Client: The target is a histidine triad (HIT) family protein from Micrococcales: MSPSAPPACSFCDISNHRGEASVAVSDELTVAFMDAYPVAPGHVLIVPRRHVPSLDDLSPVEGAALWRMTRLIARRVKAKHAPAVNLHLSDGAEAEQDVSHVHMHVVPRQGDDAVVIELPGTRVSRDELDRVAASLAED

The starting nanobody, numbered sequentially like the target, is: QVQLQESGGGLVQPGGSLRLSCAASGDISGIFLMGWYRQSPGKQRELVATIFNNGQTWHVYSVKGRFTISRENAKNAWYLQMNSLKPEDTGVYYCHALSESGEKSWGQGTQVTVSS

Here is the predicted structure of the unmutated complex.
Amino acid sequence: MSPSAPPACSFCDISNHRGEASVAVSDELTVAFMDAYPVAPGHVLIVPRRHVPSLDDLSPVEGAALWRMTRLIARRVKAKHAPAVNLHLSDGAEAEQDVSHVHMHVVPRQGDDAVVIELPGTRVSRDELDRVAASLAED
Amino acid sequence: QVQLQESGGGLVQPGGSLRLSCAASGDISGIFLMGWYRQSPGKQRELVATIFNNGQTWHVYSVKGRFTISRENAKNAWYLQMNSLKPEDTGVYYCHALSESGEKSWGQGTQVTVSS
Repeated sequence: MSPSAPPACSFCDISNHRGEASVAVSDELTVAFMDAYPVAPGHVLIVPRRHVPSLDDLSPVEGAALWRMTRLIARRVKAKHAPAVNLHLSDGAEAEQDVSHVHMHVVPRQGDDAVVIELPGTRVSRDELDRVAASLAED
Repeated sequence: QVQLQESGGGLVQPGGSLRLSCAASGDISGIFLMGWYRQSPGKQRELVATIFNNGQTWHVYSVKGRFTISRENAKNAWYLQMNSLKPEDTGVYYCHALSESGEKSWGQGTQVTVSS
């Protein structure tokens, strides 16, 4: 399936200012807008303006711009809404990416809030960790 | 190194049309996007329209339906067709290129004045 196909995309619509979002900050490559179903005040989504379905399709210059905007928004959220943030990006259907357009969540956090993020893990031997690391060092 | 040259600015009455052109020279093979910015007196430069190397376009809301960015590959040229011009469209318009490596290039600007 072609990654350049232009399907209907709500984040593309927002990037073209179709009036469906409260835009906080934008630049040449990215748009930061308020999540319509926020977990807390200051919950922001940051997207590339170009339709980019996955991290594999995100160019290096877009990646740099996305991170720069994320850092700016995280700083402002921490100054104005919450003492901490989580950054959350799902890449792929198995990670529950619900819109096929790359988006970074900036999620405001406070002590004892109702937000739950779990990464359940188990201890693994050093030898197995070394084998996996070696596999990632190779193409 | 990409060099950009704008043309097509001028004085026009409200409701009129202008077509801005941007000619690019130098190493244009690595251009990721071309954009048009404008700067009104006393204001910061704002992005007006963008065309990506894959052909996708974007226009700021205030010009949607009135302005169209386009590309003519054979001439290494980019255009901003501006219709239904309003006094608030007055400003200096700059052509801008961003390379895949993140290098930015700017034209020198062309004045657009919308006044009766």

Consultant: Everything said here about structures and binding comes from computational prediction, not measurement.

Client: What does F52W do in the binder's CDR2?

Consultant: It is predicted to be about neutral, so the starting design remains the parent. Phe52 lies against the target's Arg50, and the larger tryptophan reaches Arg49 as well. Meanwhile, the binder's Phe32 loses touch with target Leu29, which may offset the gain.

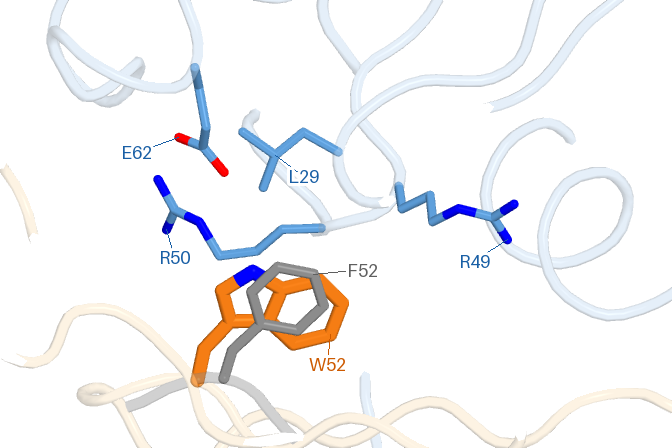
F52W is shown with Leu29, Arg49, Arg50 and Glu62, with the old side chain gray, the new one orange and target residues blue. These views use one predicted model apiece and draw its polar contacts as dashes; the text follows the consensus of the predictions, so the two can differ.

Client: How about L33Y, in CDR1?

Consultant: The predicted effect is negative. Leu33 rests against Glu28 in a target loop, but with tyrosine the binder has no reliable placement. The ring and its hydroxyl may fit poorly there, though no contacts are available to show it.

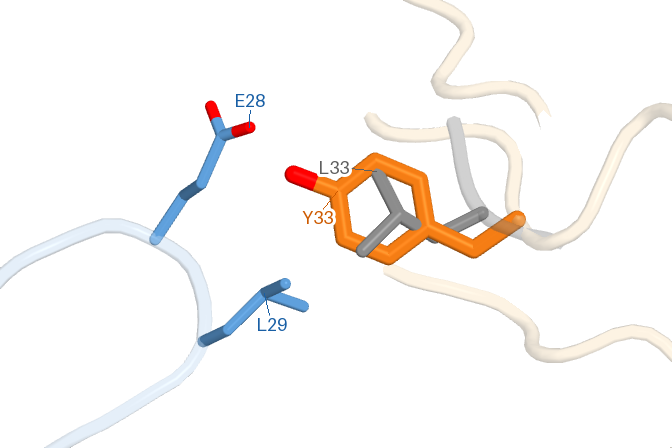
L33Y is shown with the target's Glu28 and Leu29.

Client: And L33V, at the same position?

Consultant: That is also computed to be unfavorable, and the binding geometry again becomes uncertain. Valine is hydrophobic like leucine but shorter, so it may fail to reach target Glu28.

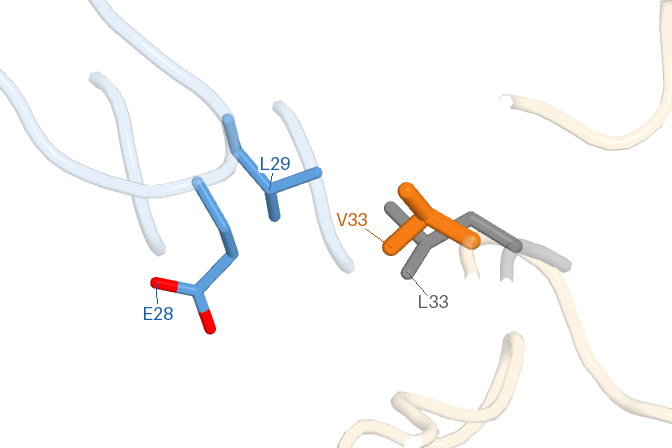
L33V appears beside target residues Glu28 and Leu29.

Client: What happens with F32H, next door?

Consultant: It is predicted to destabilize the complex. The binder's Phe32 sits among the target's Leu29, Arg50, Ser59, Val61 and Glu62, and the histidine candidate finds no dependable position. A smaller, more polar ring probably covers the hydrophobic Leu29 and Val61 less well.

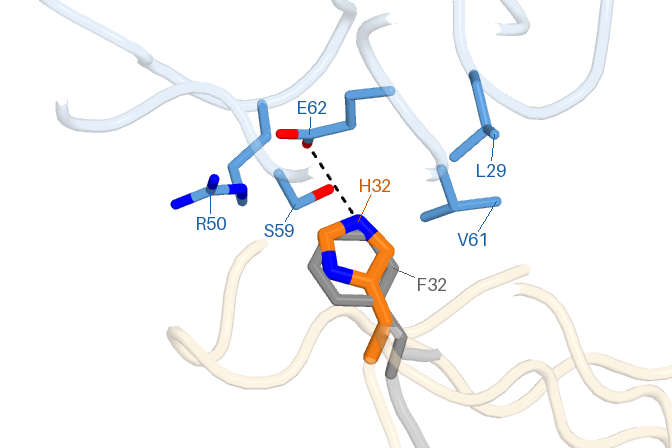
F32H is shown among the target's Leu29, Arg50, Ser59, Val61 and Glu62.

Client: What about L98G, in CDR3?

Consultant: The predicted effect is negligible, and the parent stays. Glycine gives up leucine's packing against target Leu29 and Val61, while the binder's Phe32 loses Leu29 and its Trp58 loses Asn16.

In exchange, binder Phe52 meets Leu29 and Asn54 meets Arg50. Binder Lys64 also leaves the like-charged Arg18 and hydrogen-bonds to the backbone of target His17. These shifts plausibly make up for the missing leucine.

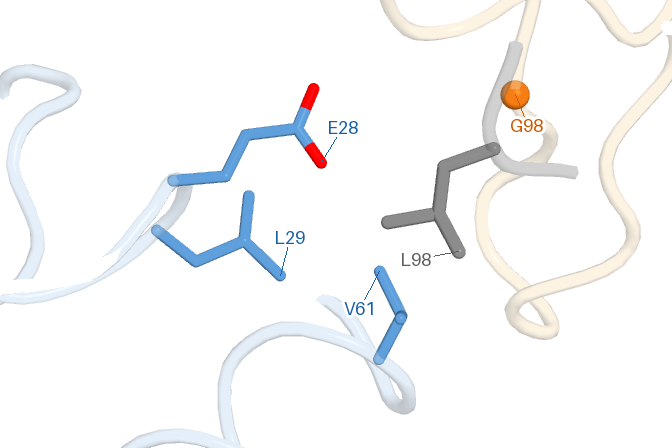
L98G is shown with Glu28, Leu29 and Val61 of the target.

Client: How does a candidate combining F32S, L33D and F52N fare?

Consultant: The combination is computed to be unfavorable, with no trustworthy arrangement of the two proteins. Small polar residues replace hydrophobic side chains that covered the target's Leu29 and Val61 patch, Glu28 and Arg50. Asp33 could also repel Glu28, but the blame cannot be divided among them.

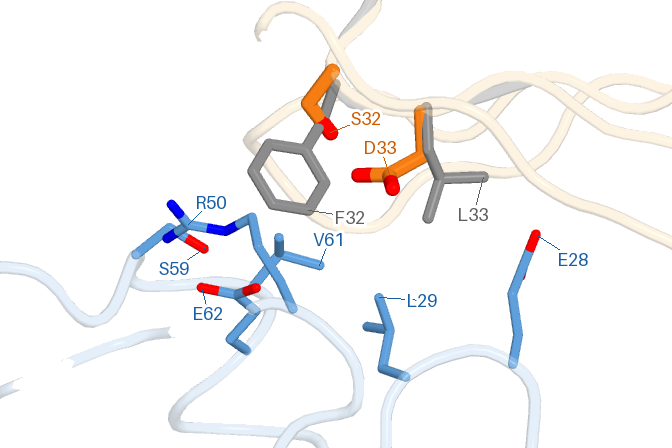
F32S and L33D are overlaid on the parent's pose, near target Glu28, Leu29, Arg50, Ser59, Val61 and Glu62.

Client: And L33F and M34V in CDR1, together with N53Y in CDR2?

Consultant: These are predicted to stabilize the complex, and this candidate becomes the parent. Phe33 keeps leucine's contact with target Glu28 and extends to Leu29. Tyr53 grazes target Arg50, where asparagine had no lasting contact, and position 34 has none before or after. The binder's Lys104 also gains a salt bridge to Glu28.

Phenylalanine may offer the reach valine lacks without tyrosine's hydroxyl. Still, the substitutions arrive together, so none can take the credit alone.

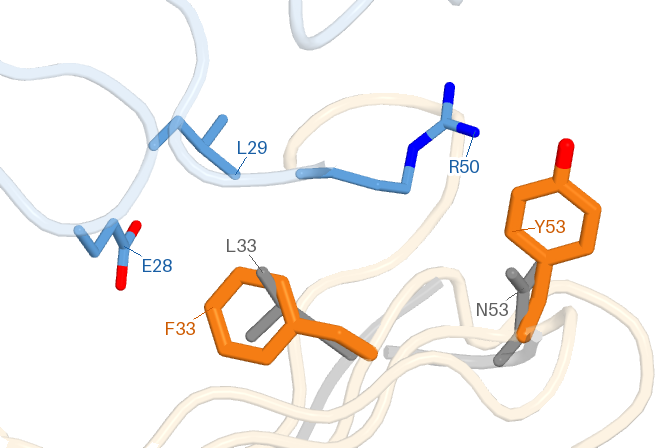
L33F and N53Y are shown with the target's Glu28, Leu29 and Arg50.

Client: On that parent, what do F32H, F33L and K104E do?

Consultant: Their predicted effect is strongly negative, leaving the binder's position unresolved. The substitutions remove the rings that pack around target Leu29, and put a negative charge where CDR3's Lys104 paired with target Glu28. Repulsion is plausible, but F32H was already unfavorable by itself, so the charge reversal's share is unknown.

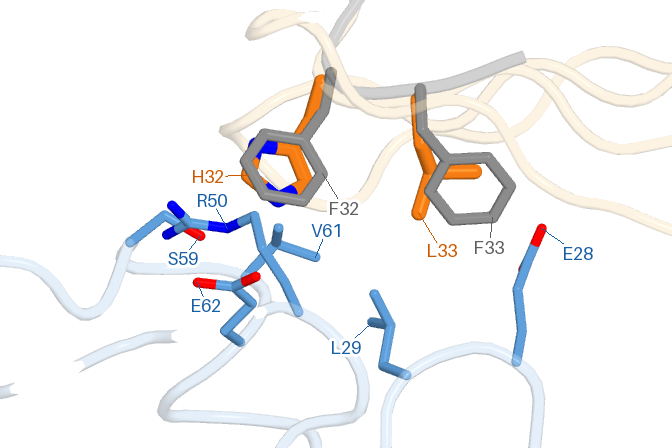
F32H and F33L are shown with target Glu28, Leu29, Arg50, Ser59, Val61 and Glu62.

Client: What about S101A, in CDR3?

Consultant: The computed outcome is essentially unchanged, and the parent is kept. Neither serine nor alanine makes lasting contact with the target, so the hydroxyl seems dispensable.

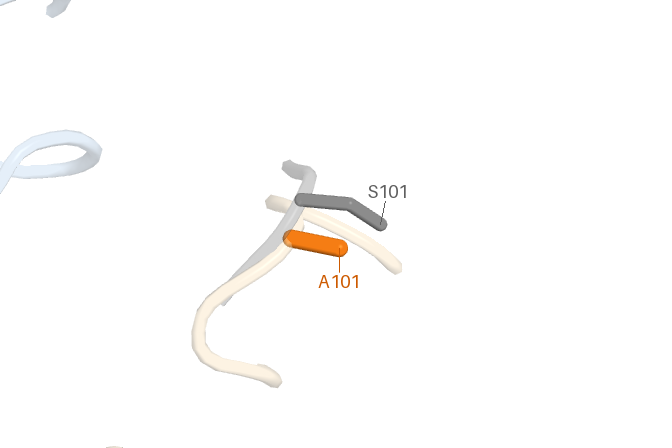
S101A is shown with no target residue close enough to draw.

Client: And Y53H, in CDR2?

Consultant: This too is predicted to be neutral, so Tyr53 stays. Both rings only brush the target's Arg50, which suggests that this peripheral position tolerates either.

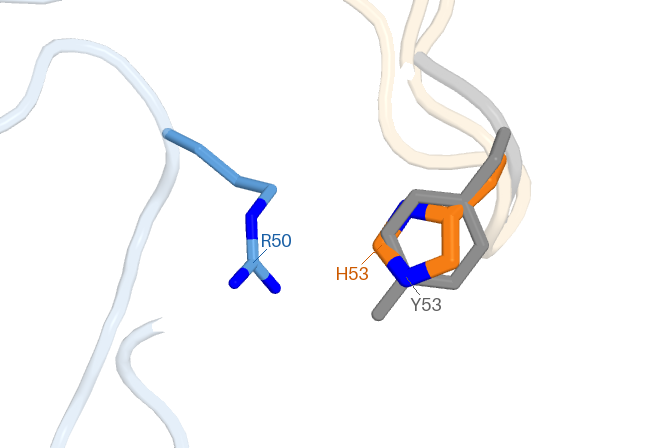
Y53H is shown beside the target's Arg50.

Client: What does H59S do, further along CDR2?

Consultant: It makes no appreciable predicted difference and is not carried forward. Histidine and serine each just skim target Asn16. The neighboring binder residue Trp58 loses its packing on target Ser15, apparently at little cost.

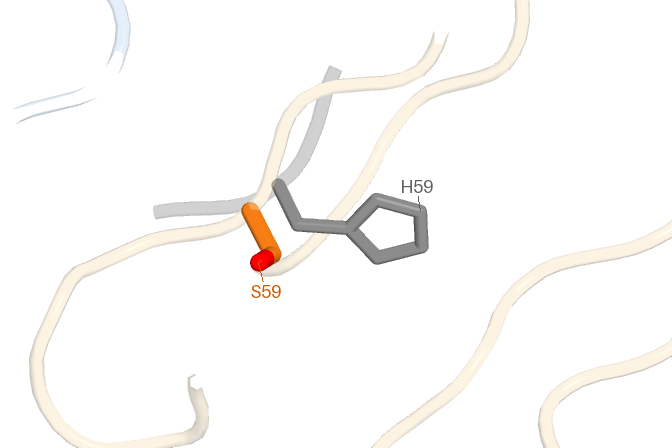
H59S is shown without target residues, since none is near enough to draw.

Client: How do N54W, W58N and H59D fare together in CDR2?

Consultant: They are predicted to destabilize the complex severely, and no credible binding mode emerges. In the parent, Trp58 lies against the target's Ser15, Asn16 and Arg49, hydrogen-bonding to Asn16 and the Ser15 backbone. Asn54 and His59 only graze target Arg50 and Asn16, respectively.

Losing tryptophan's broad ring is the likeliest cause, though the added bulk at 54 or charge at 59 could contribute.

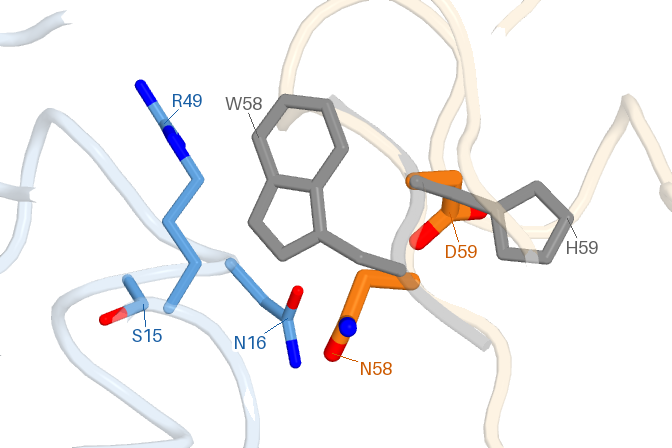
W58N and H59D are laid onto the parent's pose beside target Ser15, Asn16 and Arg49.

Client: What about F32I, Y53R and N54V?

Consultant: That set is computed to be highly unfavorable, with the docking left uncertain. Isoleucine is hydrophobic but lacks the flat ring that Phe32 lays against target Leu29, Ser59, Val61 and Glu62. Binder positions 53 and 54 both skirt target Arg50, which an arginine at 53 might repel. These possible causes cannot be separated here.

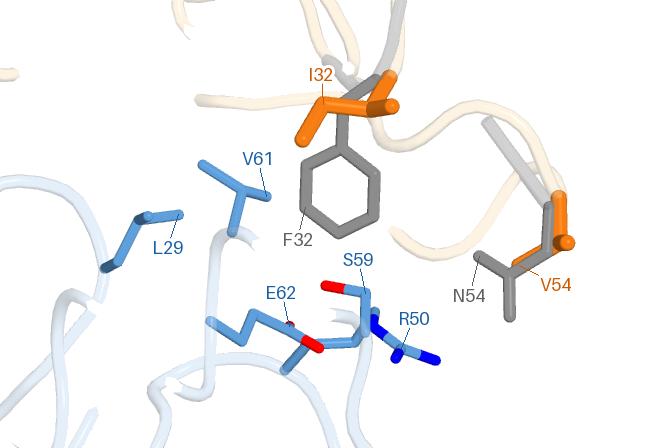
F32I and N54V are superimposed on the parent's pose with target Leu29, Arg50, Ser59, Val61 and Glu62.

Client: And E100R alone, in CDR3?

Consultant: The predicted effect is sharply negative, and the binder no longer settles into a reliable position. Glu100 has only a glancing contact with target Val61, which does not explain so large a loss. The reversed charge might disturb the CDR3 loop or longer-range electrostatics, but that is conjecture.

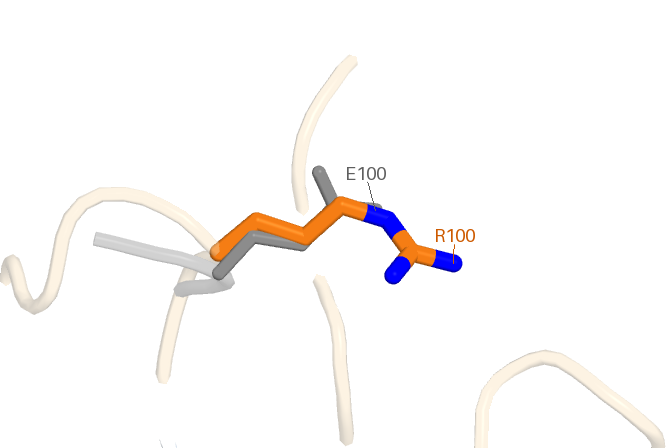
E100R is laid onto the parent's pose, with no target residue close enough to draw.

Client: What does I31F do in CDR1?

Consultant: It is computed to be favorable, making this candidate the new parent. Neither isoleucine nor phenylalanine has sustained contact with the target, so the effect is presumably indirect, perhaps through the loop's shape.

Elsewhere, the binder's Gln56 gains a hydrogen bond to target Arg50. Its Trp58 trades hydrogen bonds with Asn16 and the Ser15 backbone for one with the Ser15 side chain, and its Tyr61 shifts from target His17 to Asn16.

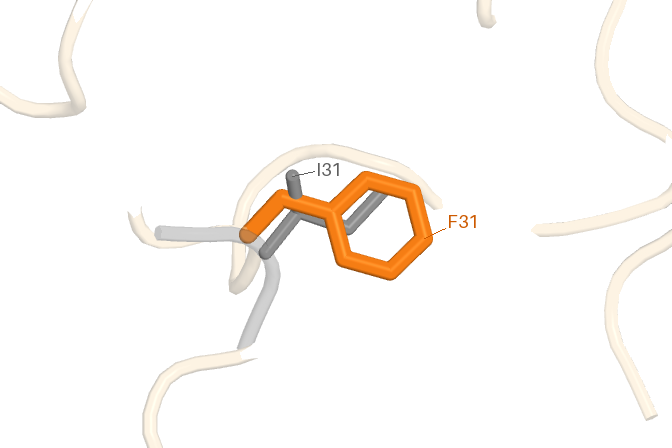
I31F is shown with no target residue within drawing range.

Client: And F52Y, in CDR2?

Consultant: The predicted effect is positive, and the substitution is kept. Tyrosine packs against target Arg50 just as phenylalanine did, so the contacts do not explain the gain. Aromatic rings stack well on arginine, and a hydroxyl may suit these polar surroundings, whereas tryptophan's extra bulk brought no advantage in the starting design.

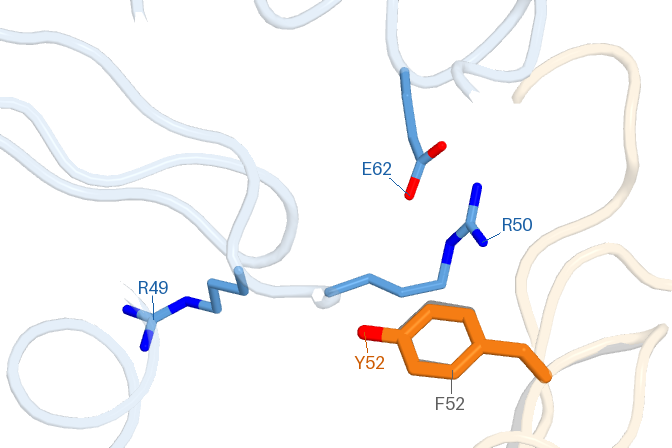
F52Y is shown with the target's Arg49, Arg50 and Glu62.

Client: Which design comes out best overall?

Consultant: The one carrying I31F, L33F, M34V, F52Y and N53Y. It is predicted to be far more favorable than the start, with a confidently modelled interface.

Its sequence is: QVQLQESGGGLVQPGGSLRLSCAASGDISGFFFVGWYRQSPGKQRELVATIYYNGQTWHVYSVKGRFTISRENAKNAWYLQMNSLKPEDTGVYYCHALSESGEKSWGQGTQVTVSS

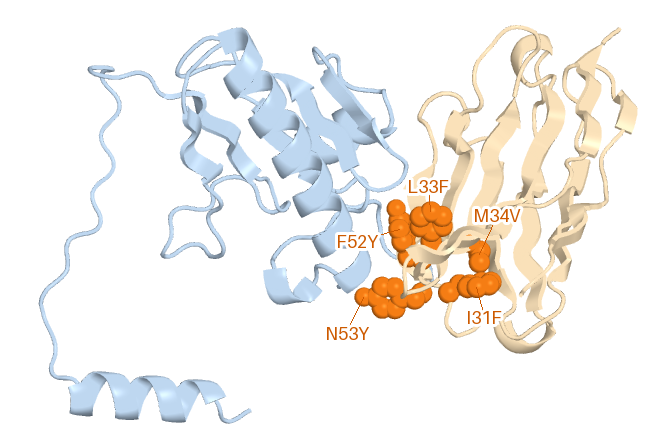
The whole final complex is shown with the target pale blue, the binder pale orange and side chains that differ from the start as orange spheres.

Client: So what does this target want from a binder?

Consultant: The predictions favor hydrophobic cover for the target's Leu29 and Val61. Binder Phe32 spans both, along with Ser59 and Glu62, while Phe33 and the more replaceable Leu98 add packing on Leu29. Beside that patch, target Glu28 is best met by hydrogen-bond donors and a positive charge, supplied by the binder's Tyr37, His96 and Lys104.

At target Arg50, they favor an aromatic ring, preferably Tyr52, with Gln56 hydrogen-bonding to both Arg50 and the His51 backbone. The target's stretch from Ser15 to Arg18 takes the binder's large Trp58, supported by framework residues Val60 and Tyr61. Away from direct contact, phenylalanine is preferred at binder position 31, while histidine at 53, serine at 59 and alanine at 101 are tolerated.

The predictions argue against histidine at binder position 32, tyrosine or valine at 33, and arginine at 100. Less certainly, since these changes appear only in combinations, they also discourage removing the rings at 32 and 58, placing acidic residues near target Glu28, or adding positive charge beside target Arg50.